# Designing a minibinder for a DUF5085 protein

The target was a DUF5085 domain-containing protein from Schleiferilactobacillus perolens, possibly just one domain of it: MKEMISMAPTIQEQPLYMQYLISTQHTASPDEWATGLNELQEVIVDKEFYQVAPVVVKMARLSDDRFQFIYYVPISLPLTGNSQFSEQFHYVDKLAVDHALVLRQANNTASYRDAIKILEEYANQNGYTLSGDYYMVVTEIYDTYVLDIFAKLESGWHA

The starting binder was a 78-residue miniprotein: MIPTFEEIIKEYGITEEDLKNPYSSPAYKKAFVIYKKAKKYKKKGEPLTLEEKKAKILVELLPYPELRDEELEKLEKQ

Structure prediction before any mutation:
Amino acid sequence: MKEMISMAPTIQEQPLYMQYLISTQHTASPDEWATGLNELQEVIVDKEFYQVAPVVVKMARLSDDRFQFIYYVPISLPLTGNSQFSEQFHYVDKLAVDHALVLRQANNTASYRDAIKILEEYANQNGYTLSGDYYMVVTEIYDTYVLDIFAKLESGWHA
Amino acid sequence: MIPTFEEIIKEYGITEEDLKNPYSSPAYKKAFVIYKKAKKYKKKGEPLTLEEKKAKILVELLPYPELRDEELEKLEKQ
């Protein structure tokens, strides 16, 4: 049986870079954030892609109960010559977030939404300006999903 | 015998920059594939090979120093 990760949450400044990604997007409520993960897994199997890094879920608020979720899976090789191979799935050459505040081990905060609140409070208290875009790196530790939450910083942020 | 984390990152050529942003590193990507295959195809209770143990550490625990040390101790006992 898996033991809980009991480390206190820490916030760090760190970039997020990945390359050669297949993406899909959904508009959904915040509780439905995981919906697109299965679609990515299915396309990986169907097209025989090789996943080489964790899935990333980009989240942006559209309204009080509507969020845009973009799901990215890094694959081993670029798809040259065809940036869209269906209406649902797109190839993205690069995901680049140059500056972010990162909260690791989001499970220690009960939910990803609570982790976002912690990041927002930290940013306010320390003079950071957040863009409103969040990137969730979906990892698995001891057979449990662990979300590392990257809150993108606006240009001109300061500590 | 399982090497130390320092020996693993030296063997794989993982740089300080890679520790900050591992996901584009060729070494990390190789480890990811190795470990993901092991999780998919190994039977319950089947021990990990040395390379699979290294890959597990690199994939799951790269940013968590205390957990790396604990997991290396557990894997050595397999």
């Amino acid at each position: 049986m898996k033991e809980m990760i009991s480390m206190a949450p820490t916030i760090q400044e760190q970039p997020l870079y990945m390359q050669y990604l297949i993406s899909t997007q959904h508009t959904a409520s915040p509780d439905e954030w995981a919906t697109g993960l299965n679609e990515l897994q299915e396309v990986i199997v169907d097209k025989e892609f090789y996943q080489v890094a964790p899935v990333v879920v980009k989240m942006a608020r559209l309204s009080d109960d509507r969020f845009q979720f973009i799901y990215y899976v890094p694959i081993s090789l670029p798809l040259t010559g065809n940036s869209q191979f269906s209406e649902q799935f797109h190839y993205v050459d690069k995901l680049a977030v140059d500056h972010a505040l990162v909260l690791r081990q989001a499970n220690n905060t009960a939910s990803y939404r609570d982790a976002i609140k912690i990041l927002e409070e930290y940013a306010n208290q320390n003079g950071y300006t957040l863009s409103g875009d969040y990137y969730m790196v979906v990892t698995e530790i001891y057979d449990t999903y662990v979300l590392d939450i990257f809150a993108k910083l606006e240009s001109g942020w300061h500590a | 015998m399982i090497p130390t984390f320092e020996e693993i990152i030296k063997e794989y050529g993982i740089t300080e920059e890679d520790l900050k942003n591992p996901y584009s590193s060729p070494a990390y990507k190789k480890a990811f594939v190795i470990y993901k295959k092991a999780k998919k195809y190994k039977k319950k209770g089947e021990p990990l090979t040395l390379e699979e143990k290294k890959a597990k550490i690199l994939v799951e625990l790269l940013p968590y120093p205390e957990l790396r040390d604990e997991e290396l101790e557990k894997l050595e006992k397999q």

The site lay mostly on target strands and adjoining loops. The binder's Y23 rested against target L16, M18, P54 and V137, while its Y28 and F32 covered the loop from Q51 to P54. Further along, binder residues 39, 60, 63 and 64 met a region of mixed chemistry containing target R104, E140, I141 and D148.

All structures and effects on binding described here were computed, and none was measured.

## Candidate 1

With F to L at position 32, K to H at 39, E to H at 60 and E to Y at 71, the binder was expected to bind far less tightly. No reliable pose emerged. Binder F32 had covered target Q51 through P54, and K39 had formed a salt bridge with target E140. Leucine offers less surface and histidine is mostly uncharged, so either could have contributed.

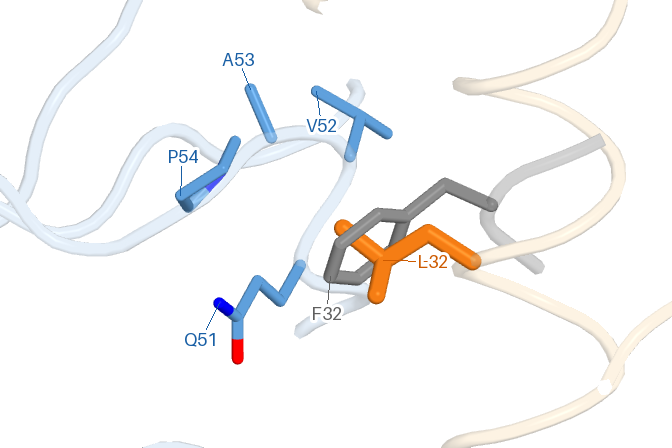
F to L at binder position 32 beside target Q51 to P54, with the old side chain gray, the new one orange and target residues blue. Throughout, dashed lines are the polar contacts of just the one model drawn; the text follows the consensus of the predictions, so the two can differ.

## Candidate 2

F to L at position 32, K to N at 39, E to R at 60 and L to Y at 61 sent predicted binding sharply down against the best design so far. The placement was again uncertain. Like candidate 1, this one gave up both the ring over the target loop and the positive charge facing target E140.

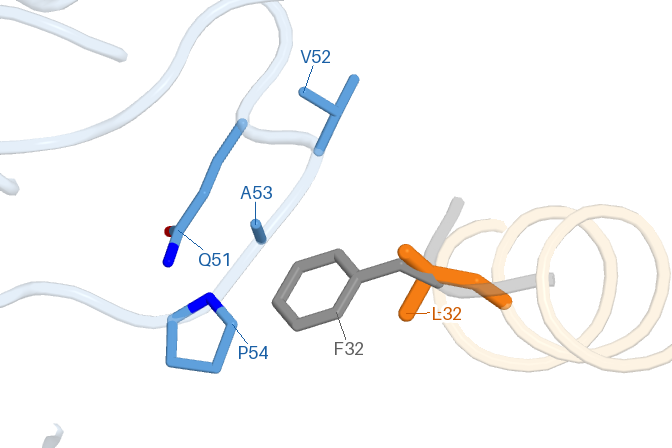
F to L at position 32, overlaid on the earlier pose, with target Q51 to P54.

## Candidate 3

The predicted effect of Y to E at position 28, K to E at 29, F to M at 32 and K to H at 39 was strongly detrimental. The complex could not be modelled with confidence. Binder Y28 had lain against target A53 and P54, and K29 against V52. Glutamates probably suited these nonpolar residues poorly, since burying a charge is costly.

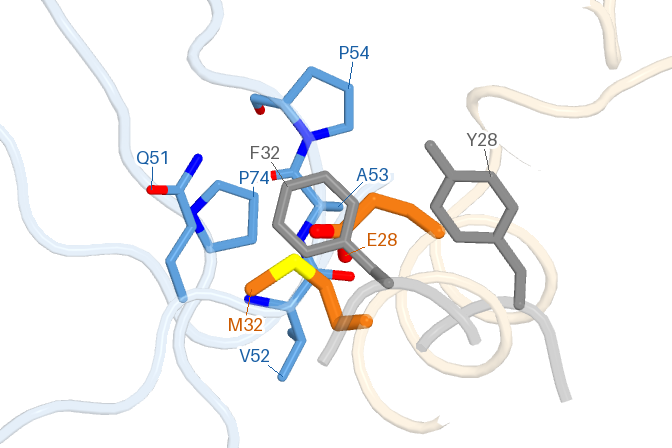
F to M at 32 and Y to E at 28, overlaid on the earlier pose, near target Q51 to P54.

## Candidate 4

For the variant with N to Y at position 21, Y to W at 23, V to R at 33 and E to R at 60, predicted affinity decreased greatly. The binder shifted. Its Y21 reached target P15 but lacked asparagine's hydrogen bond to the Y17 backbone. W23 gained target D148 and F150 while leaving L16, R60 kept only target I141, and R33 found no steady partner. The larger indole may have fitted differently without fitting better.

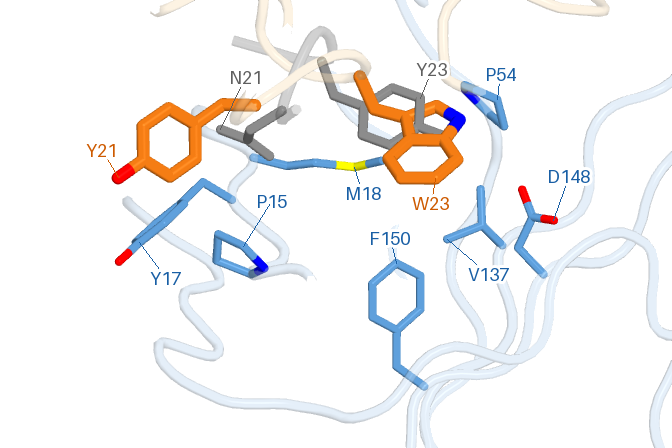
Y to W at 23 and N to Y at 21, with target P15, Y17, M18, P54 and F150.

## Candidate 5

With Y to I at position 23, Y to L at 28, K to Y at 36 and Y to M at 64 introduced, predicted affinity fell steeply. There was no dependable pose. Three interface tyrosines had gone together, along with the lysine that hydrogen-bonded to target Q51. Aliphatic side chains may not have reproduced the broad, flat contact of the rings.

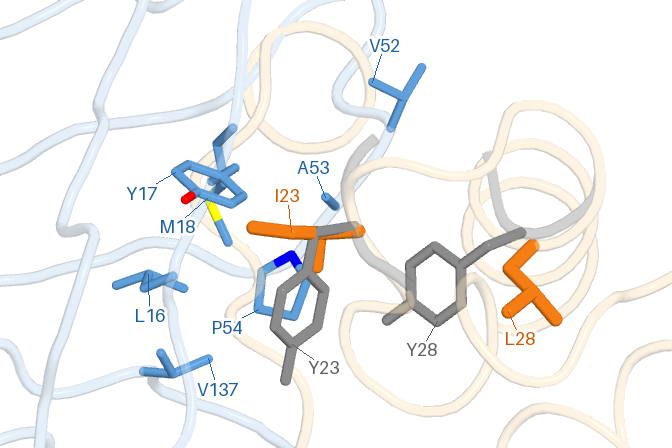
Y to I at 23 and Y to L at 28, overlaid on the earlier pose, near target L16, M18 and P54.

## Candidate 6

With Y to M at position 28, F to Y at 32, Y to F at 64 and L to N at 67, the binder was expected to bind much less tightly. Its position was unresolved. Phenylalanine at 64 lacked the hydroxyl for bonding to target D148, and asparagine replaced a leucine that had touched target M7. Keeping a ring at 32 did not rescue this combination.

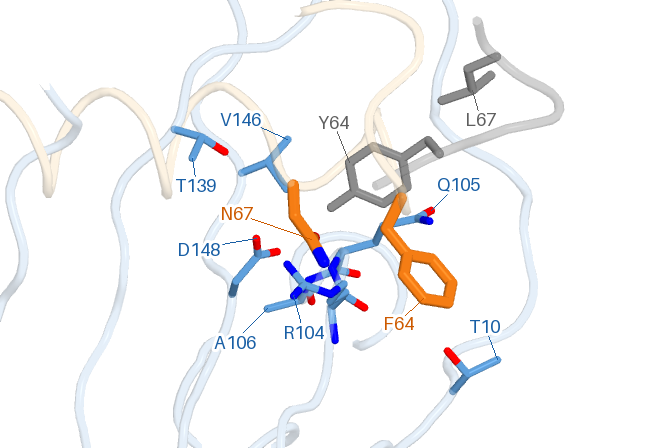
Y to F at 64 and L to N at 67, overlaid on the earlier pose, near target T10, R104 and D148.

## Candidate 7

Y to F at position 23, K to G at 36, E to K at 60 and E to R at 71 brought predicted binding down. In a shifted pose, binder F23 retained target L16, M18 and P54 but lost V137. G36 gave up the hydrogen bond to target Q51, K60 only grazed I141, and R71 had no stable contact. These losses apparently outweighed gains such as a backbone hydrogen bond from binder P63 to target R104.

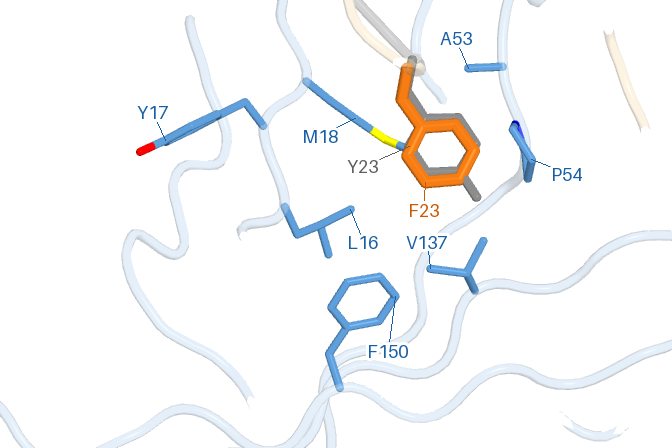
Y to F at position 23, with target L16, M18, P54 and V137.

## Candidate 8

The predicted effect of N to Y at position 21, K to L at 36, E to F at 60 and Y to N at 64 was favorable. The binder moved, and its F60 lay against target T139, I141 and V146, with a backbone hydrogen bond to R104. A ring plausibly suited this largely nonpolar patch better than glutamate, which had also sat beside the like-charged target E140.

Binder Y21 and K20 now touched target P15, with Y21 also against Y17. L36 only brushed target Q51, and N64 kept only R104. Thus predicted binding improved despite the loss of hydrogen bonds at 21, 36 and 64, although no single replacement could take the credit. All four were carried forward in the new best design so far.

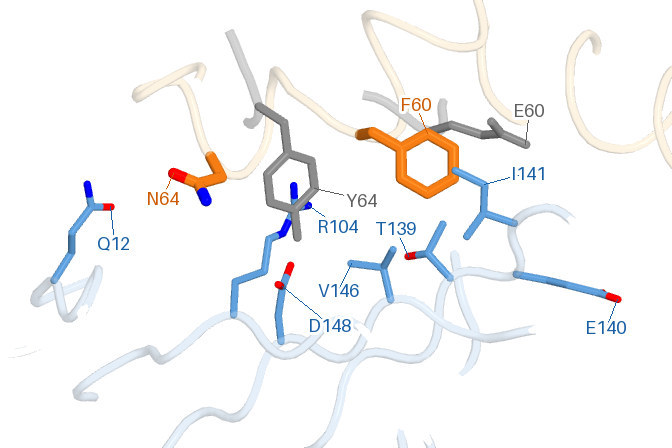
E to F at 60 and Y to N at 64, with target R104, T139, I141, V146 and D148.

## Candidate 9

The variant with Y to K at position 28, K to Q at 29, K to P at 44 and F to S at 60 showed a large decrease in predicted affinity. No trustworthy pose was found. Serine was probably too small to cover target I141 and V146. The binder had also given up its ring beside target P54 and the salt bridge from K44 to target D143.

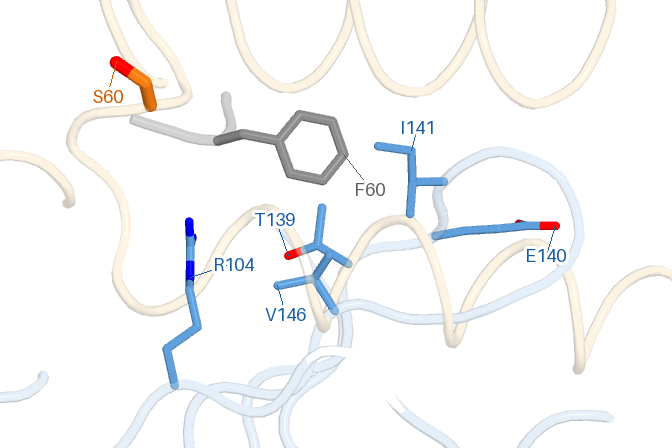
F to S at position 60, overlaid on the earlier pose, with target T139, I141 and V146.

## Candidate 10

With K to F at position 20, Y to I at 23, K to Y at 39 and Q to M at 78 introduced, predicted affinity fell sharply. The arrangement of the complex was uncertain. Binder K20 and Q78 had touched target P15 and Y142, respectively. Likelier causes were the missing ring at 23 and the missing charge opposite target E140.

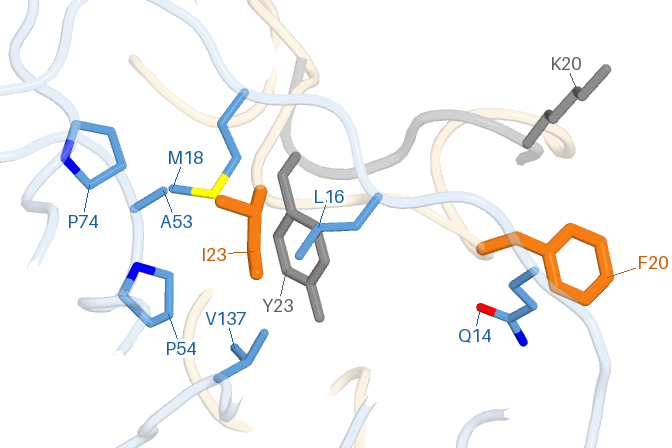
Y to I at 23 and K to F at 20, with target Q14, L16, M18 and P54.

## Candidate 11

With K to F at position 29, L to V at 36, E to S at 71 and K to L at 74, the binder was expected to bind far less tightly. The pose shifted, with binder F29 touching only target V52, as lysine had. V36 lost target Q51, and L74 traded a backbone hydrogen bond to Y142 for contact with M7, which S71 also grazed. Binder K20 left target P15, while Y23 gained D148 and F150. These mixed changes did not explain so large a drop.

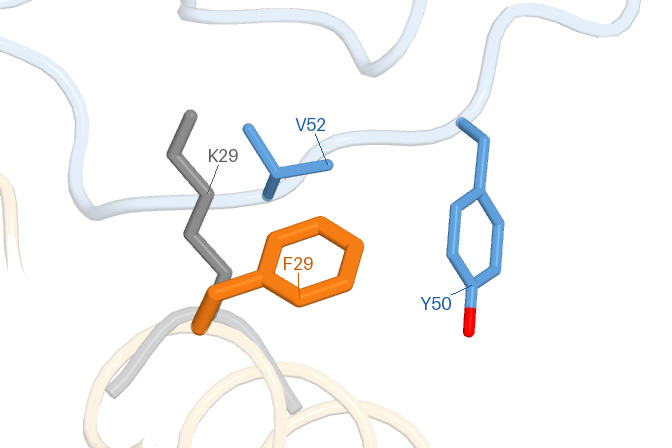
K to F at position 29, with target Y50 and V52.

## Candidate 12

Y to M at position 21, L to M at 36, F to M at 60 and L to F at 75 lowered predicted binding relative to the best design so far. Binder M60 preserved the backbone bond to target R104 and the contact with I141, but lost T139 and V146. M21 lost target P15, M36 only skimmed E140, and F75 left I141. The flexible methionines seemed to cover less of the target than the rings had.

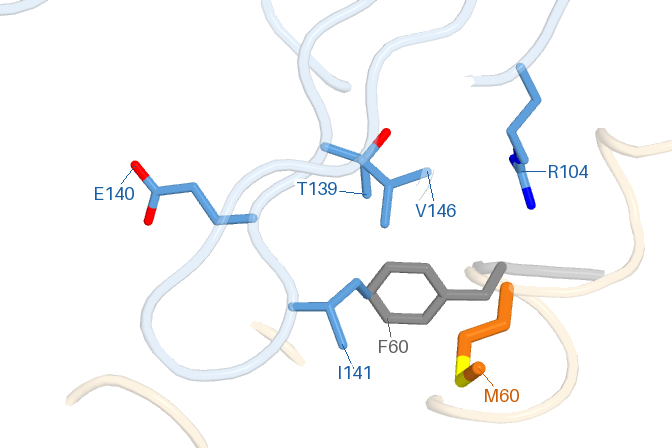
F to M at position 60, with target R104, T139, I141 and V146.

## Candidate 13

The predicted effect of F to D at position 32, K to E at 39, K to R at 56 and L to Y at 75 was severely detrimental. The binder had no convincing placement. Aspartate brought charge to a mostly nonpolar loop, and glutamate at 39 would be expected to repel target E140. Either could have masked the effect of changing binder K56, which had hydrogen-bonded to target Y142.

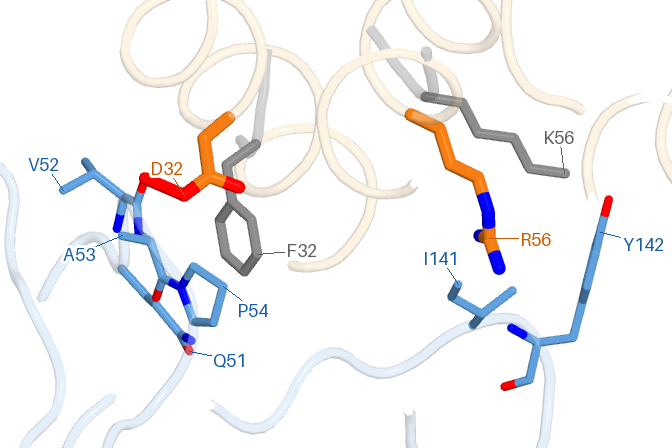
F to D at 32 and K to R at 56, with target Q51 to P54 and Y142.

## Candidate 14

For the variant with Y to V at position 21, F to Q at 60, E to Q at 66 and K to V at 74, predicted affinity decreased. Binder Q66 still hydrogen-bonded to target Q12, but V21 lost P15, V74 lost Y142, and S24 lost its bond to the Y17 backbone. Like methionine, Q60 kept target R104 and I141 without reaching T139 or V146. A backbone bond needs no particular side chain, so the ring's likely contribution was its wider packing.

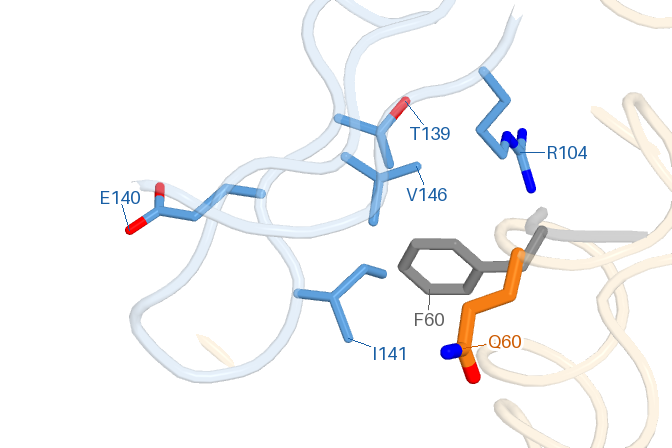
F to Q at position 60, with target R104, T139, I141 and V146.

## Candidate 15

With K to Q at position 20, F to E at 32, K to D at 56 and L to Y at 75 introduced, predicted affinity fell a long way. No pose was credible. As in candidate 13, an acid replaced the ring over target V52 and P54, but here binder K39 remained. Its charge was evidently not enough to hold this combination in place.

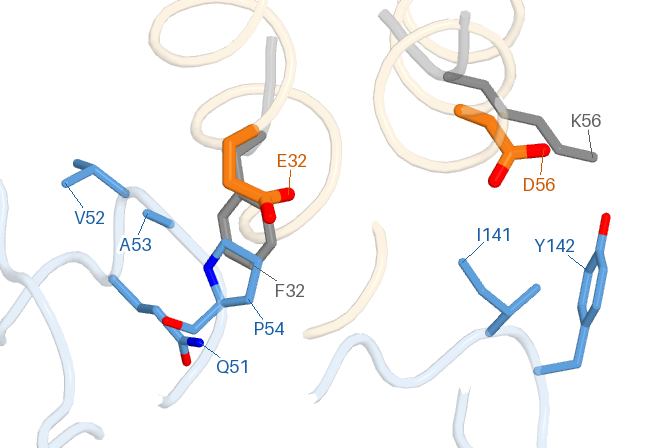
F to E at 32 and K to D at 56, with target Q51 to P54 and Y142.

## Candidate 16

With Y to V at position 23, S to R at 24, Y to H at 28 and K to Y at 39, the binder was expected to bind much less tightly. Its placement remained in doubt. Both tyrosines around target P54 had gone, as had the charge facing E140. Bulky arginine may also have been unable to reproduce serine's close hydrogen bond to the target Y17 backbone.

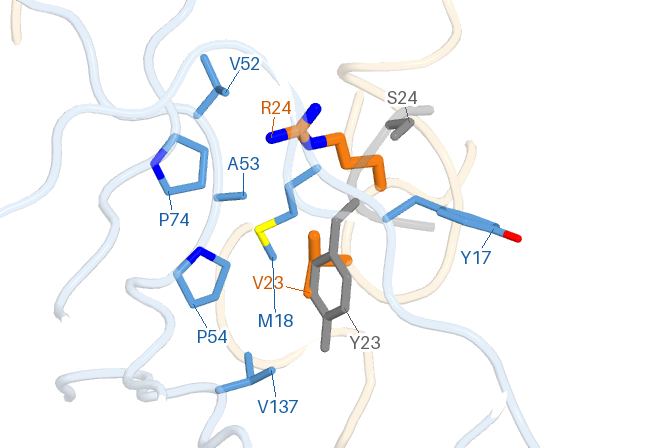
Y to V at 23 and S to R at 24, overlaid on the earlier pose, near target Y17, M18 and P54.

## Candidate 17

S to D at position 24, L to Q at 36, P to L at 63 and E to W at 71 took predicted binding down. In the shifted complex, binder D24 exchanged the bond to the target Y17 backbone for one to Q19. Q36 hydrogen-bonded to target Q51, L63 engaged R104, and W71 brushed M4. These plausible contacts left the decline unexplained.

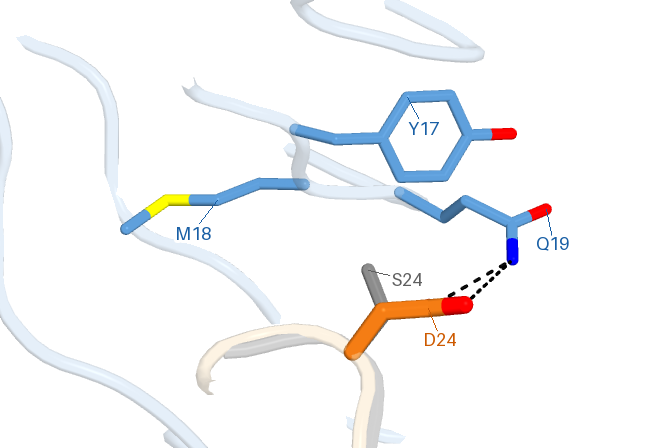
S to D at position 24, with target Y17, M18 and Q19.

## Candidate 18

The predicted effect of K to R at position 42, L to N at 61, E to I at 71 and E to N at 76 was favorable. None of these residues had a steady target contact before or after, although R42 now grazed target Y142. The pose shifted, however, and binder P65 gained contacts with target Q12, V102 and R104. The benefit may therefore have been indirect, through how the binder sat. All four replacements were carried forward.

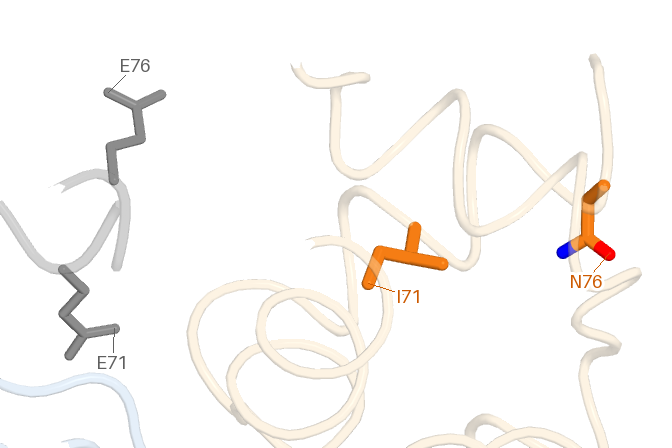
E to N at 76 and E to I at 71, with the old binder overlaid on the new pose and no target residue near enough to draw.

## Candidate 19

The variant with Y to K at position 23, S to H at 24, Y to F at 28 and P to L at 65 showed a steep decrease in predicted affinity. No reliable complex emerged. Binder Y23 had been hydrogen-bonding to target D148 as well as filling its hydrophobic patch, a double role that lysine probably could not match. Changing P65 also put its contacts with the target strands at risk.

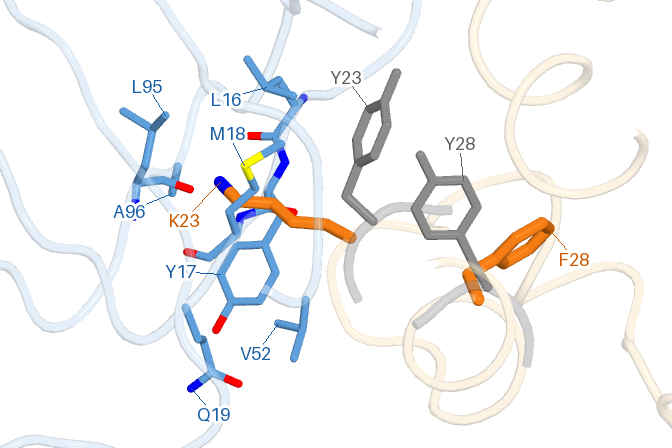
Y to K at 23 and Y to F at 28, overlaid on the earlier pose, near target L16, M18 and V52.

## What this target wants from a binder

The best design overall was candidate 18, which also carried the replacements of candidate 8. It had a confidently modelled interface and was predicted to bind far better than the start: MIPTFEEIIKEYGITEEDLKYPYSSPAYKKAFVIYLKAKKYRKKGEPLTLEEKKAKILVFNLPNPELRDEILEKLNKQ

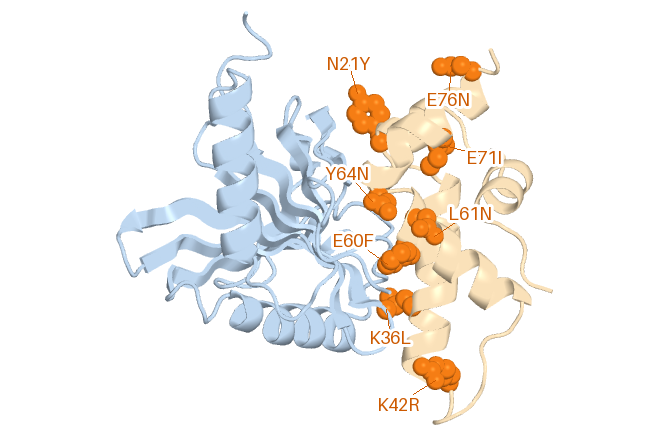
The final complex, with the target pale blue, the binder pale orange and side chains that differ from the start as orange spheres.

Because replacements always came in groups, each preference was an inference. The predictions favored rings on the target's nonpolar surfaces: binder Y23 against L16, M18, P54 and V137, Y28 and F32 over the Q51 to P54 loop, Y21 against P15 and Y17, and F60 against I141 and V146. Compact P65 added packing on target V102 and its neighbors.

Around these, the predictions favored keeping binder K39 as a positive partner for target E140, small S24 for the Y17 backbone, and probably K56 for Y142. The side-chain hydrogen bonds originally made at 21, 36 and 64 appeared dispensable.

The predictions argued against putting smaller or charged side chains in place of the rings, and against removing the charge at 39. Even other aromatics at 23, 28 or 32 appeared only in candidates predicted to bind less well, so the safest choice was to keep that trio intact.